Designing a minibinder against a Pyrococcus abyssi tRNA methyltransferase

How can a small protein cover exposed hydrocarbon side chains while satisfying the acidic and polar groups beside them? That is the problem posed by a site spanning a helix and strands of tRNA(Phe) 7-((3-amino-3-carboxypropyl)-4-demethylwyosine(37)-N(4))-methyltransferase 1 from Pyrococcus abyssi. All structures and outcomes here come from computation, and none from an experiment.

Target sequence: MRFTENFERAKKEALISLEIALRRGEVDEDIIPLLKKINEKPNYFTTSSCSGRISIMEMPDFGDKVNAKWLGKWHREVSLDEVLEAIRKHREGQLWLLVRSPILHVGARTLEDGIKLLNLGVSCGFKYSNIKSISDRKLIVEIRSTERLDALLGENGEILVSDDYMRKLVEIANAQVRRFKRKLKRFEERIEEL

Starting binder: SKFDAYLDEAEELIRLIKKYKGDKKNFAGIYQIIVLLMDAVENSDMSDEEKEELIKLLFAIRKLYDENQ

Backbone model:
Amino acid sequence: MRFTENFERAKKEALISLEIALRRGEVDEDIIPLLKKINEKPNYFTTSSCSGRISIMEMPDFGDKVNAKWLGKWHREVSLDEVLEAIRKHREGQLWLLVRSPILHVGARTLEDGIKLLNLGVSCGFKYSNIKSISDRKLIVEIRSTERLDALLGENGEILVSDDYMRKLVEIANAQVRRFKRKLKRFEERIEEL
Amino acid sequence: SKFDAYLDEAEELIRLIKKYKGDKKNFAGIYQIIVLLMDAVENSDMSDEEKEELIKLLFAIRKLYDENQ
């Protein structure tokens, strides 16, 4: 395969970057075993990852993540009290409760290796997975789940929703976290099929 | 060369289409790769003549894909 020499270099670079991110605490601990299993496969390597999260964010306007401020961020289910504590920090702009699903970017050595990985991800419930890019160095597969919630909570220091509504939002967010955690577990258990 | 590398990948797609005929999950992934390779060729720094040749080949491969769905 014409990608072989470039693949080995790309994998080596990615493993160095992952080691740096691990030392800095920038990798979600709950997916570290999954990342290790993928990287142990000769024909695959990971480049970026997120295990999924619930966040409370304050931003000047919708979608302005560059100027956004994290008031809370969790890679797990949360209590209502944790959310209420985070929203007390709200001062300006729009206050949002966000759920974002897991996303993994994985390099594959060959086109066939990429197809195998894509199909595995989809079969584990990562229905938004795709072949993200192809170049003369590598093929990148995006393993992506479907969970998403964007809920406006407040504006300019004022909370716009009731406590009962907030409680329901937290319940829904936690249900989405349970869903993507099950998908991650199935994917991790089935990596040996690659 | 980049041309030779993309030509090799286009030829591999033909092999994969034949290999995965009748395997709905694996066959669907081939289509995504055809589209991505067309985009990669168009955005490359190869000559217009090299791009045209590869795009013609990739269109023929897409036709082969459609015939084997």
């Amino acid at each position: 395969m014409r990608f072989t020499e470039n693949f080995e270099r790309a994998k080596k670079e990615a493993l160095i970057s992952l080691e740096i991110a691990l030392r800095r605490g920038e990798v979600d601990e709950d997916i570290i075993p999954l990342l290790k299993k993928i990287n142990e496969k000769p024909n695959y390597f990971t480049t970026s990852s997120c295990s999924g999260r619930i966040s409370i964010m304050e931003m000047p306007d919708f979608g302005d993540k560059v100027n956004a401020k994290w008031l809370g961020k969790w890679h797990r289910e949360v209590s209502l009290d944790e959310v209420l504590e985070a929203i007390r920090k709200h001062r300006e702009g729009q206050l949002w409760l966000l759920v974002r699903s897991p996303i993994l970017h994985v390099g594959a050595r060959t086109l066939e290796d990429g197809i195998k990985l894509l199909n595995l991800g989809v079969s584990c419930g990562f229905k938004y997975s795709n072949i993200k890019s192809i170049s003369d160095r590598k093929l990148i597969v995006e393993i992506r789940s479907t969970e998403r919630l964007d809920a406006l909570l407040g504006e300019n220091g004022e909370i716009l929703v009731s406590d009962d509504y907030m409680r329901k939002l937290v319940e829904i967010a936690n249900a989405q976290v349970r869903r993507f955690k099950r998908k991650l577990k199935r994917f991790e258990e089935r990596i040996e099929e690659l | 060369s980049k041309f030779d590398a993309y030509l090799d990948e286009a030829e591999e797609l033909i092999r994969l289409i034949k290999k995965y005929k009748g395997d709905k999950k694996n066959f669907a992934g081939i289509y995504q790769i055809i589209v991505l390779l067309m985009d990669a060729v168009e955005n490359s720094d190869m000559s217009d003549e090299e791009k045209e040749e590869l795009i013609k080949l990739l269109f023929a491969i897409r036709k082969l894909y459609d015939e084997n769905q």

The helical binder has 69 residues. Higher numbers belong to the target, and lower numbers belong to the binder unless marked otherwise. Each round is compared with the parent sequence, the best design so far.

1. Problem: How would binding shift if the binder took on Asn26→Ser? Solution: It is predicted to strengthen, and the change is kept. In helix 2, Asn26 lies against Ile115 and hydrogen-bonds to Asn119. The smaller serine keeps the bond while Ile30 takes over the Ile115 contact, and Gln32 settles against Asn130 and Ile131. Pairing hydrocarbon with hydrocarbon may explain the gain.

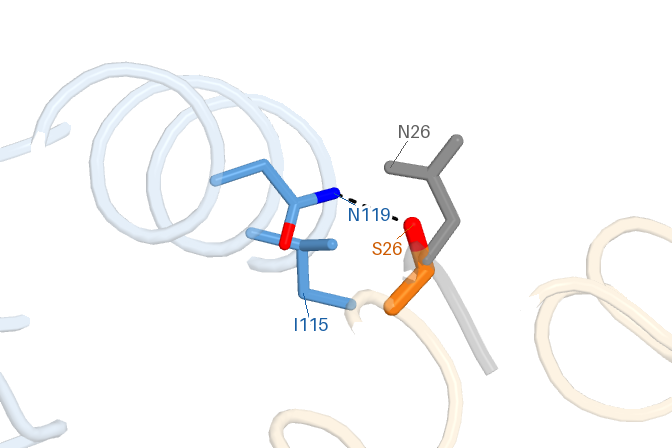
Asn26→Ser, with the old side chain gray, the new one orange, and target Ile115 and Asn119 blue. Here and below, any dashes link polar atoms that lie close in one sampled model; some don't hold up in repeat predictions, and the text doesn't count them.

2. Problem: What is the expected outcome of Asp4→Ala? Solution: Binding is predicted to be comparable, so the parent sequence stays. Neither side chain has a lasting target contact from this helix 1 position. New contacts with target Arg2 may offset losses elsewhere, including the Ser26 hydrogen bond.

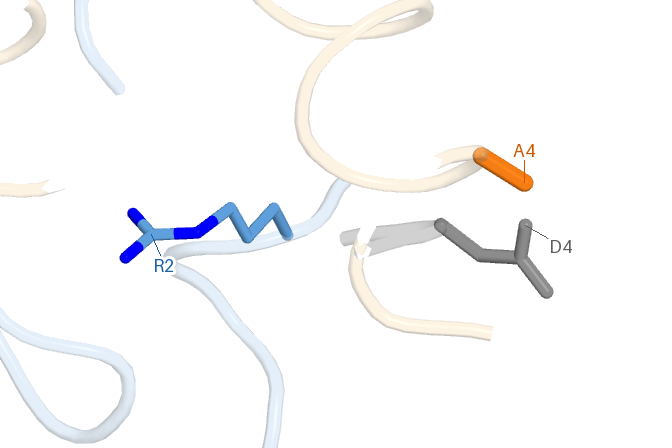
Asp4→Ala, shown with target Arg2.

3. Problem: Does Asp8→Gly weaken or strengthen the association? Solution: It strengthens it in the model and is carried forward. Position 8 in helix 1 has no persistent target partner before or after, so the contacts do not explain the gain.

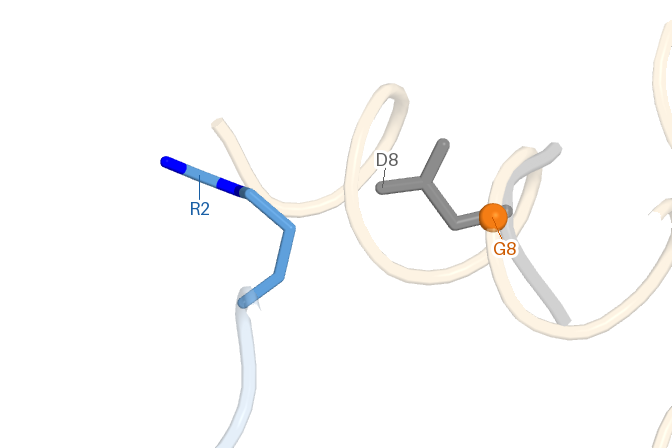
Asp8→Gly, shown with target Arg2.

4. Problem: Consider Tyr6→Arg + Glu12→Tyr + Arg15→Tyr. Does it raise, lower or preserve binding? Solution: It lowers predicted binding and is dropped. Along helix 1, Arg6 only grazes Asp136, and Tyr15 cannot replace the salt bridge to Glu112. Tyr12 rests on target Arg2 and Leu111, but Glu9 and Leu16 lose Leu111. Lost charge pairing and disturbed packing could both contribute.

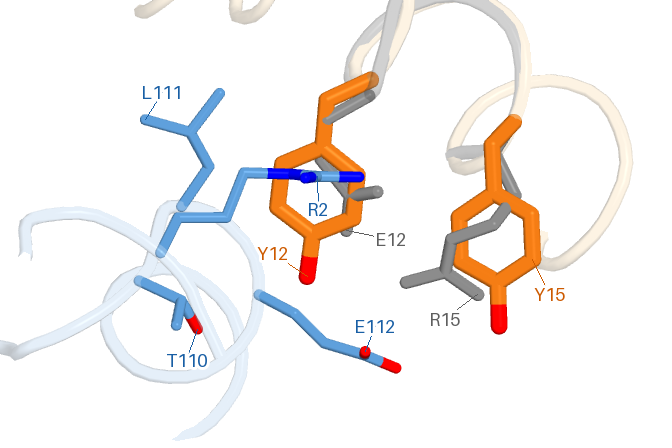
Glu12→Tyr + Arg15→Tyr, shown with target Arg2, Thr110, Leu111 and Glu112.

5. Problem: Would Arg15→Glu make a stronger or a weaker candidate? Solution: Weaker, the prediction suggests, so Arg15 stays. The salt bridge to Glu112 disappears, and Glu15 finds no partner. Glu9 gains a bridge to target Arg2, but in this parent sequence that apparently cannot repay the charge reversal near an acidic residue.

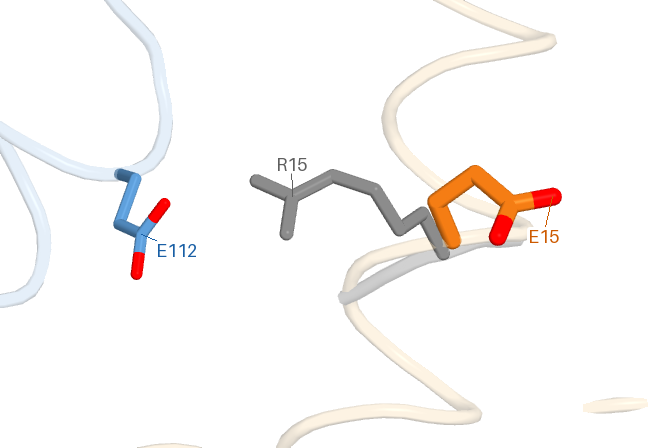
Arg15→Glu, shown with target Glu112.

6. Problem: How would Lys19→Ser + Lys25→Asn + Leu36→Trp change the interaction? Solution: It is predicted to weaken greatly, and the set is discarded. Ser19 loses the salt bridge to Glu112. In helix 2, Leu36 contacts Ile131, Ser133 and Ile134, whereas the bulky tryptophan keeps only Ile134. Asn25 meets Val122 and bonds to Asn119, which Ser26 releases. The missing charge and a poorly fitting ring are plausible causes, but neither is isolated.

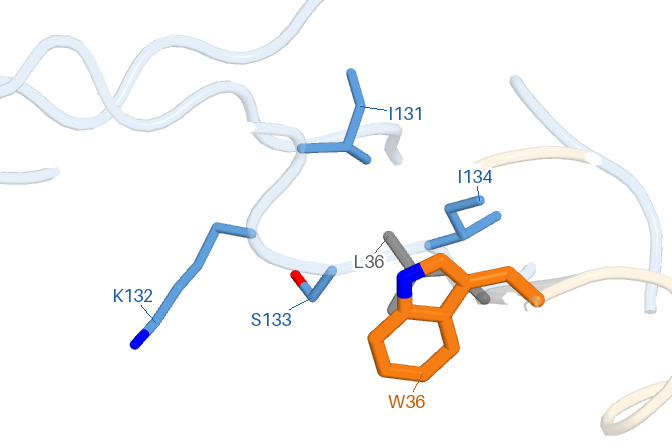
Leu36→Trp, shown with target Ile131, Lys132, Ser133 and Ile134.

7. Problem: How would binding shift with Lys2→Glu + Glu9→Gln + Glu49→Lys? Solution: It is expected to strengthen, and all three are kept. Gln9 retains target Phe3, trades Leu111 for Ile134 and hydrogen-bonds to the Ser135 backbone, which an amide can do as a donor. Tyr6 bonds to the Asp136 backbone, while Ala5 and Glu2 lean on Asp136, the latter despite its like charge. Lys49 in helix 3 lacks a target partner. Helix 1 seems better seated, though no single change can be credited.

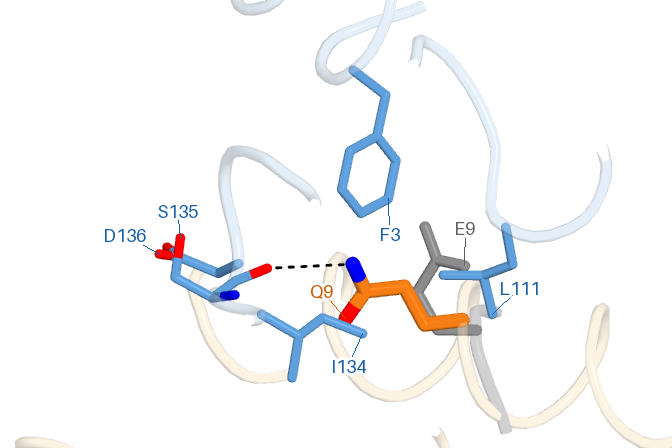
Glu9→Gln, shown with target Phe3, Leu111, Ile134, Ser135 and Asp136.

8. Problem: How should Gln9→Lys + Gly29→Ala + Ile30→Val compare with the parent sequence? Solution: Predicted binding improves, and the set is adopted. The long Lys9 side chain lies along Leu111 and Ile134 and bonds to the backbone of Asp136 instead of Ser135. Ala29 puts a methyl group on Ile115, which glycine only brushes, while Val30 draws back. Tyr20 gains Ile115 and Ile33 gains Ile134. Together, this packing may outweigh Gln32 losing its hold on Ile131.

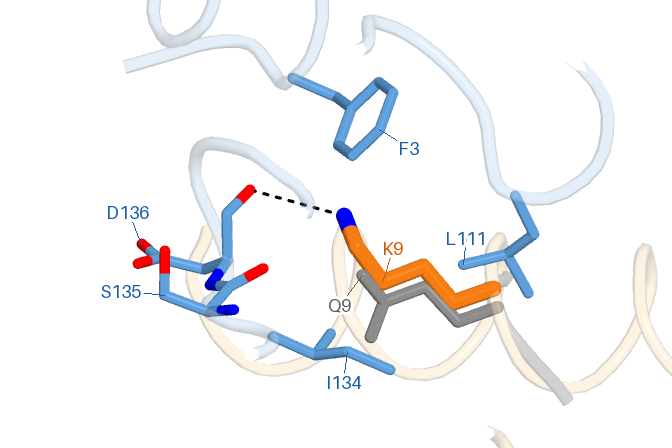
Gln9→Lys, shown with target Phe3, Leu111, Ile134, Ser135 and Asp136.

9. Problem: Does Tyr6→Phe weaken or strengthen the association? Solution: Neither, by prediction, so Tyr6 stays. The ring still covers Ser135 and Asp136, but the hydrogen bond to the Asp136 backbone goes, as does the Arg15 salt bridge. The ring probably matters more than its hydroxyl.

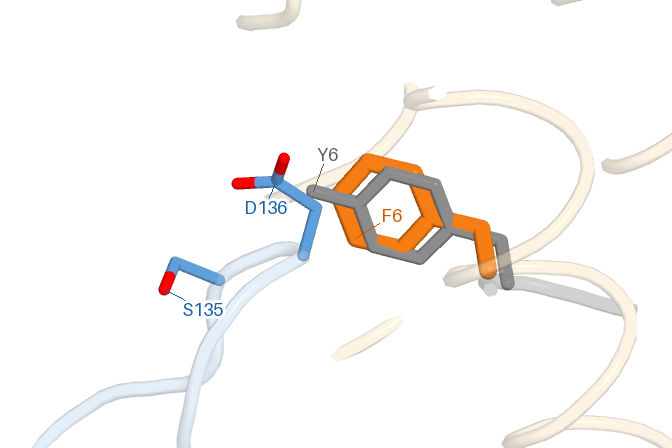
Tyr6→Phe, shown with target Ser135 and Asp136.

10. Problem: Consider Tyr6→Phe + Lys25→Arg + Ile61→Val. Is binding raised, lowered or preserved? Solution: It is preserved in the model, and the parent sequence stands. Phe6 again packs without the hydrogen bond, Arg25 skims Asn119 and Val122 as lysine does, and position 61 in helix 3 stays off the interface. Gln32 regains Ile131, perhaps balancing Tyr20 losing Glu112.

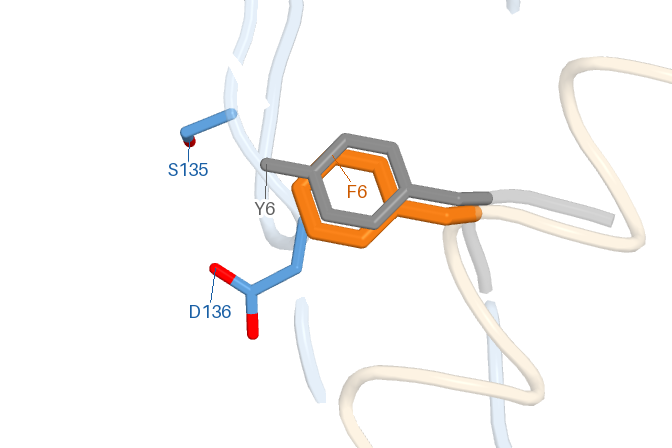
Tyr6→Phe in this combination, shown with target Ser135 and Asp136.

11. Problem: Would Lys19→His + Lys25→Ser + Leu37→Ser make a stronger or a weaker candidate? Solution: Far weaker, as computed, so it is set aside. In the parent sequence, Lys19 pairs with Glu112, Leu37 rests on Ile134, and Lys25 is peripheral. The variant cannot be placed reliably, so its contacts are unknown. Removing both a charge partner and a hydrophobic contact may be responsible.

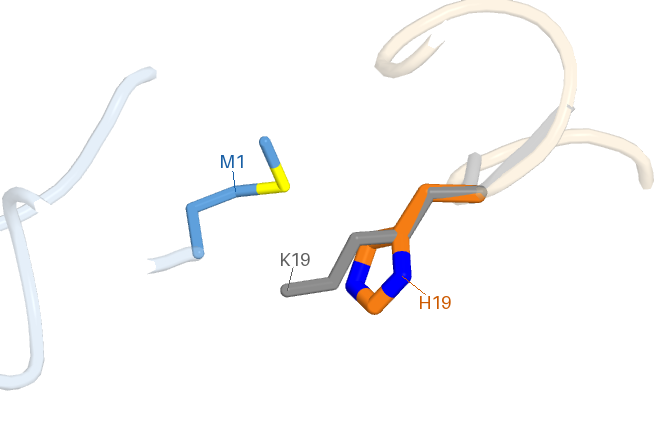
Lys19→His, with the old binder overlaid on the new pose and target Met1 drawn.

12. Problem: How would Lys9→Gln + Lys25→Arg + Glu42→Arg change the interaction? Solution: Little change is predicted, and none is kept. Gln9 holds Leu111, loses Ile134 and moves its backbone bond from Asp136 to Ser135. Arg25 reaches Val122, while position 42 in helix 2 remains without a partner. Either donor seems workable at position 9, so lysine alone may not explain round 8.

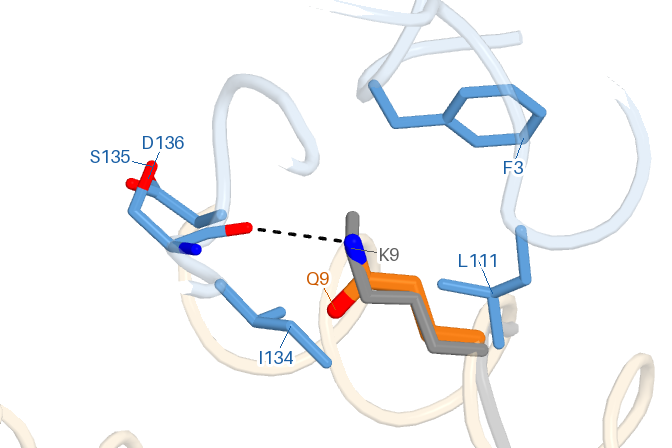
Lys9→Gln, shown with target Phe3, Leu111, Ile134, Ser135 and Asp136.

13. Problem: How would binding shift with Glu2→Lys + Lys9→Gln + Arg15→Glu? Solution: It is not expected to shift, and the parent sequence remains. Lys2 stays against Asp136 without the like charge. Gln9 bonds to the Ser135 backbone, and Gln32 bonds to Asn130 and the Ile131 backbone. Glu15 loses the Glu112 bridge as in round 5, so that loss seems either compensated or less costly in this background.

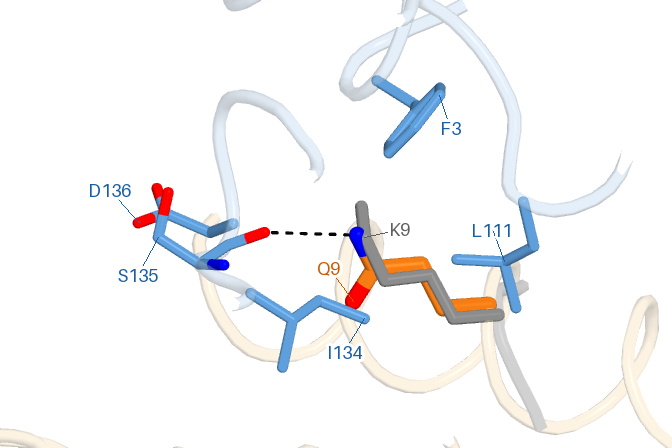
Lys9→Gln in this combination, shown with target Phe3, Leu111, Ile134, Ser135 and Asp136.

14. Problem: What is the expected outcome of Glu2→Met? Solution: Modelled binding is comparable, so Glu2 stays. Methionine keeps the Asp136 contact without a negative charge, and Asp4 gains a salt bridge to target Arg2. Repulsion at this end of helix 1 apparently costs little.

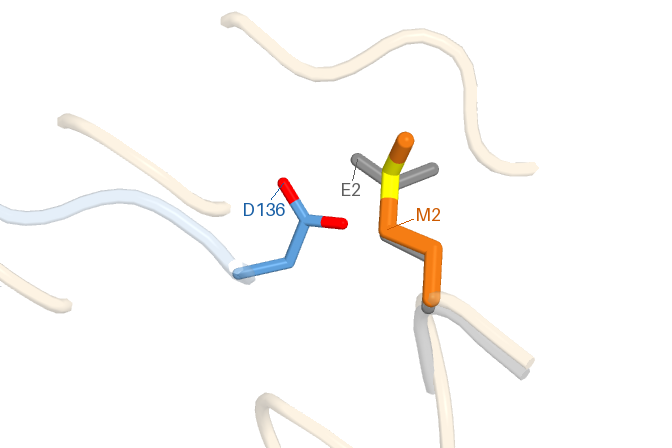
Glu2→Met, shown with target Asp136.

15. Problem: Does Leu16→Lys weaken or strengthen the association? Solution: It sharply weakens the predicted association and is rejected. From helix 1, Leu16 covers both Leu111 and Glu112. Lysine forms a salt bridge with Glu112 but leaves Leu111. Lys9 also loses Leu111, Arg15 loses its bridge, and Lys19 no longer presses against Glu112. Another positive charge probably competes for an already paired carboxylate while sacrificing hydrophobic cover.

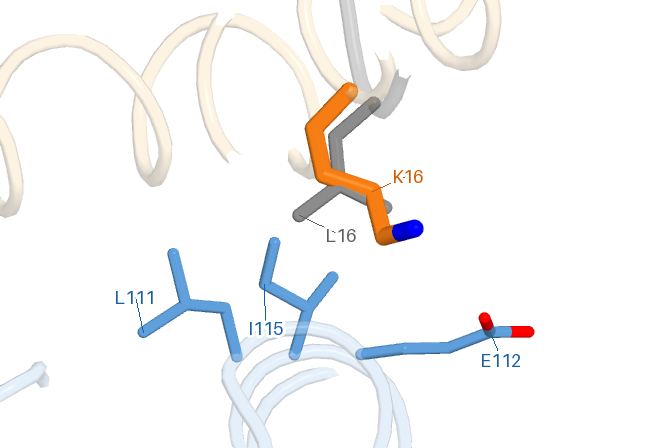
Leu16→Lys, shown with target Leu111, Glu112 and Ile115.

16. Problem: Consider Ser1→Asp + Tyr6→Phe + Phe27→Met. Does it raise, lower or preserve binding? Solution: It preserves predicted binding and is not adopted. At the binder's tip, Asp1 brushes target Met1, where serine has no regular contact. Phe6 again keeps its packing without the hydrogen bond, and position 27 in helix 2 stays clear of the target. The main interface seems little disturbed.

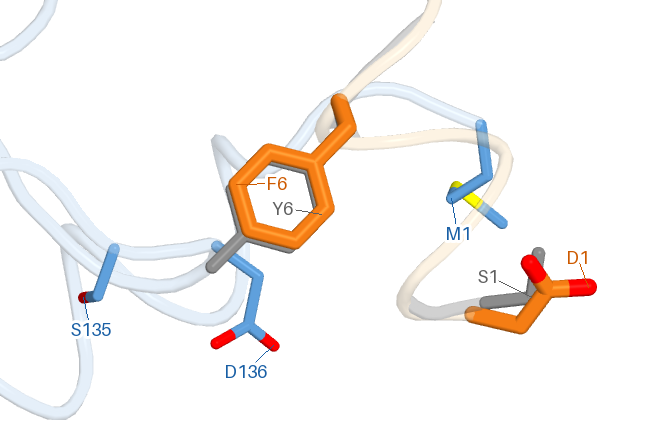
Ser1→Asp + Tyr6→Phe, shown with target Met1, Ser135 and Asp136.

The best design comes from round 8 and is predicted to bind far better than the start, with a confidently modelled interface. It carries Lys2→Glu + Asp8→Gly + Glu9→Lys + Asn26→Ser + Gly29→Ala + Ile30→Val + Glu49→Lys.

Final binder: SEFDAYLGKAEELIRLIKKYKGDKKSFAAVYQIIVLLMDAVENSDMSDKEKEELIKLLFAIRKLYDENQ

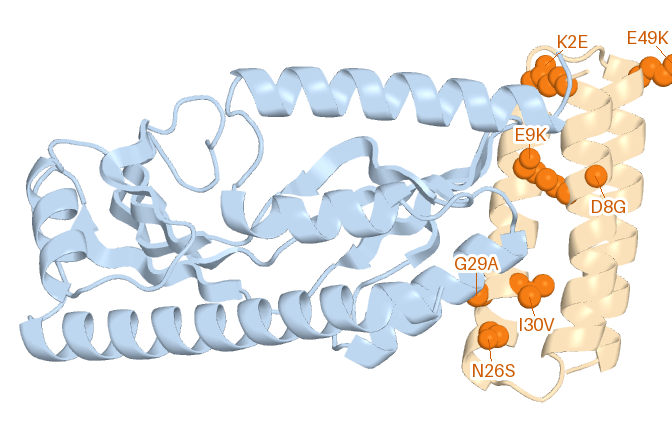
The final complex, with the target pale blue, the binder pale orange, and side chains that differ from the start as orange spheres.

The predictions favor a hydrophobic core contact: Leu13 and Leu16 on Leu111, a small Ala29 on Ile115, Ile33 spanning Leu111, Ile115, Ile134 and Leu139, and Leu36 and Leu37 against the strand bearing Ile134. Around it, they favor positive side chains at 15 and 19 and a hydrogen-bonding Tyr20 for Glu112, a small polar residue at 26 for Asn119, an aromatic ring at 6, and lysine or glutamine at 9 to reach the target backbone.

They argue most clearly against trading Leu16 for lysine, even to gain a salt bridge. An acid at 15 is a risk that depends on its background. Replacing Lys19 and Lys25 together with either tryptophan at 36 or serine at 37 is also strongly disfavored, although the share of each change is unresolved.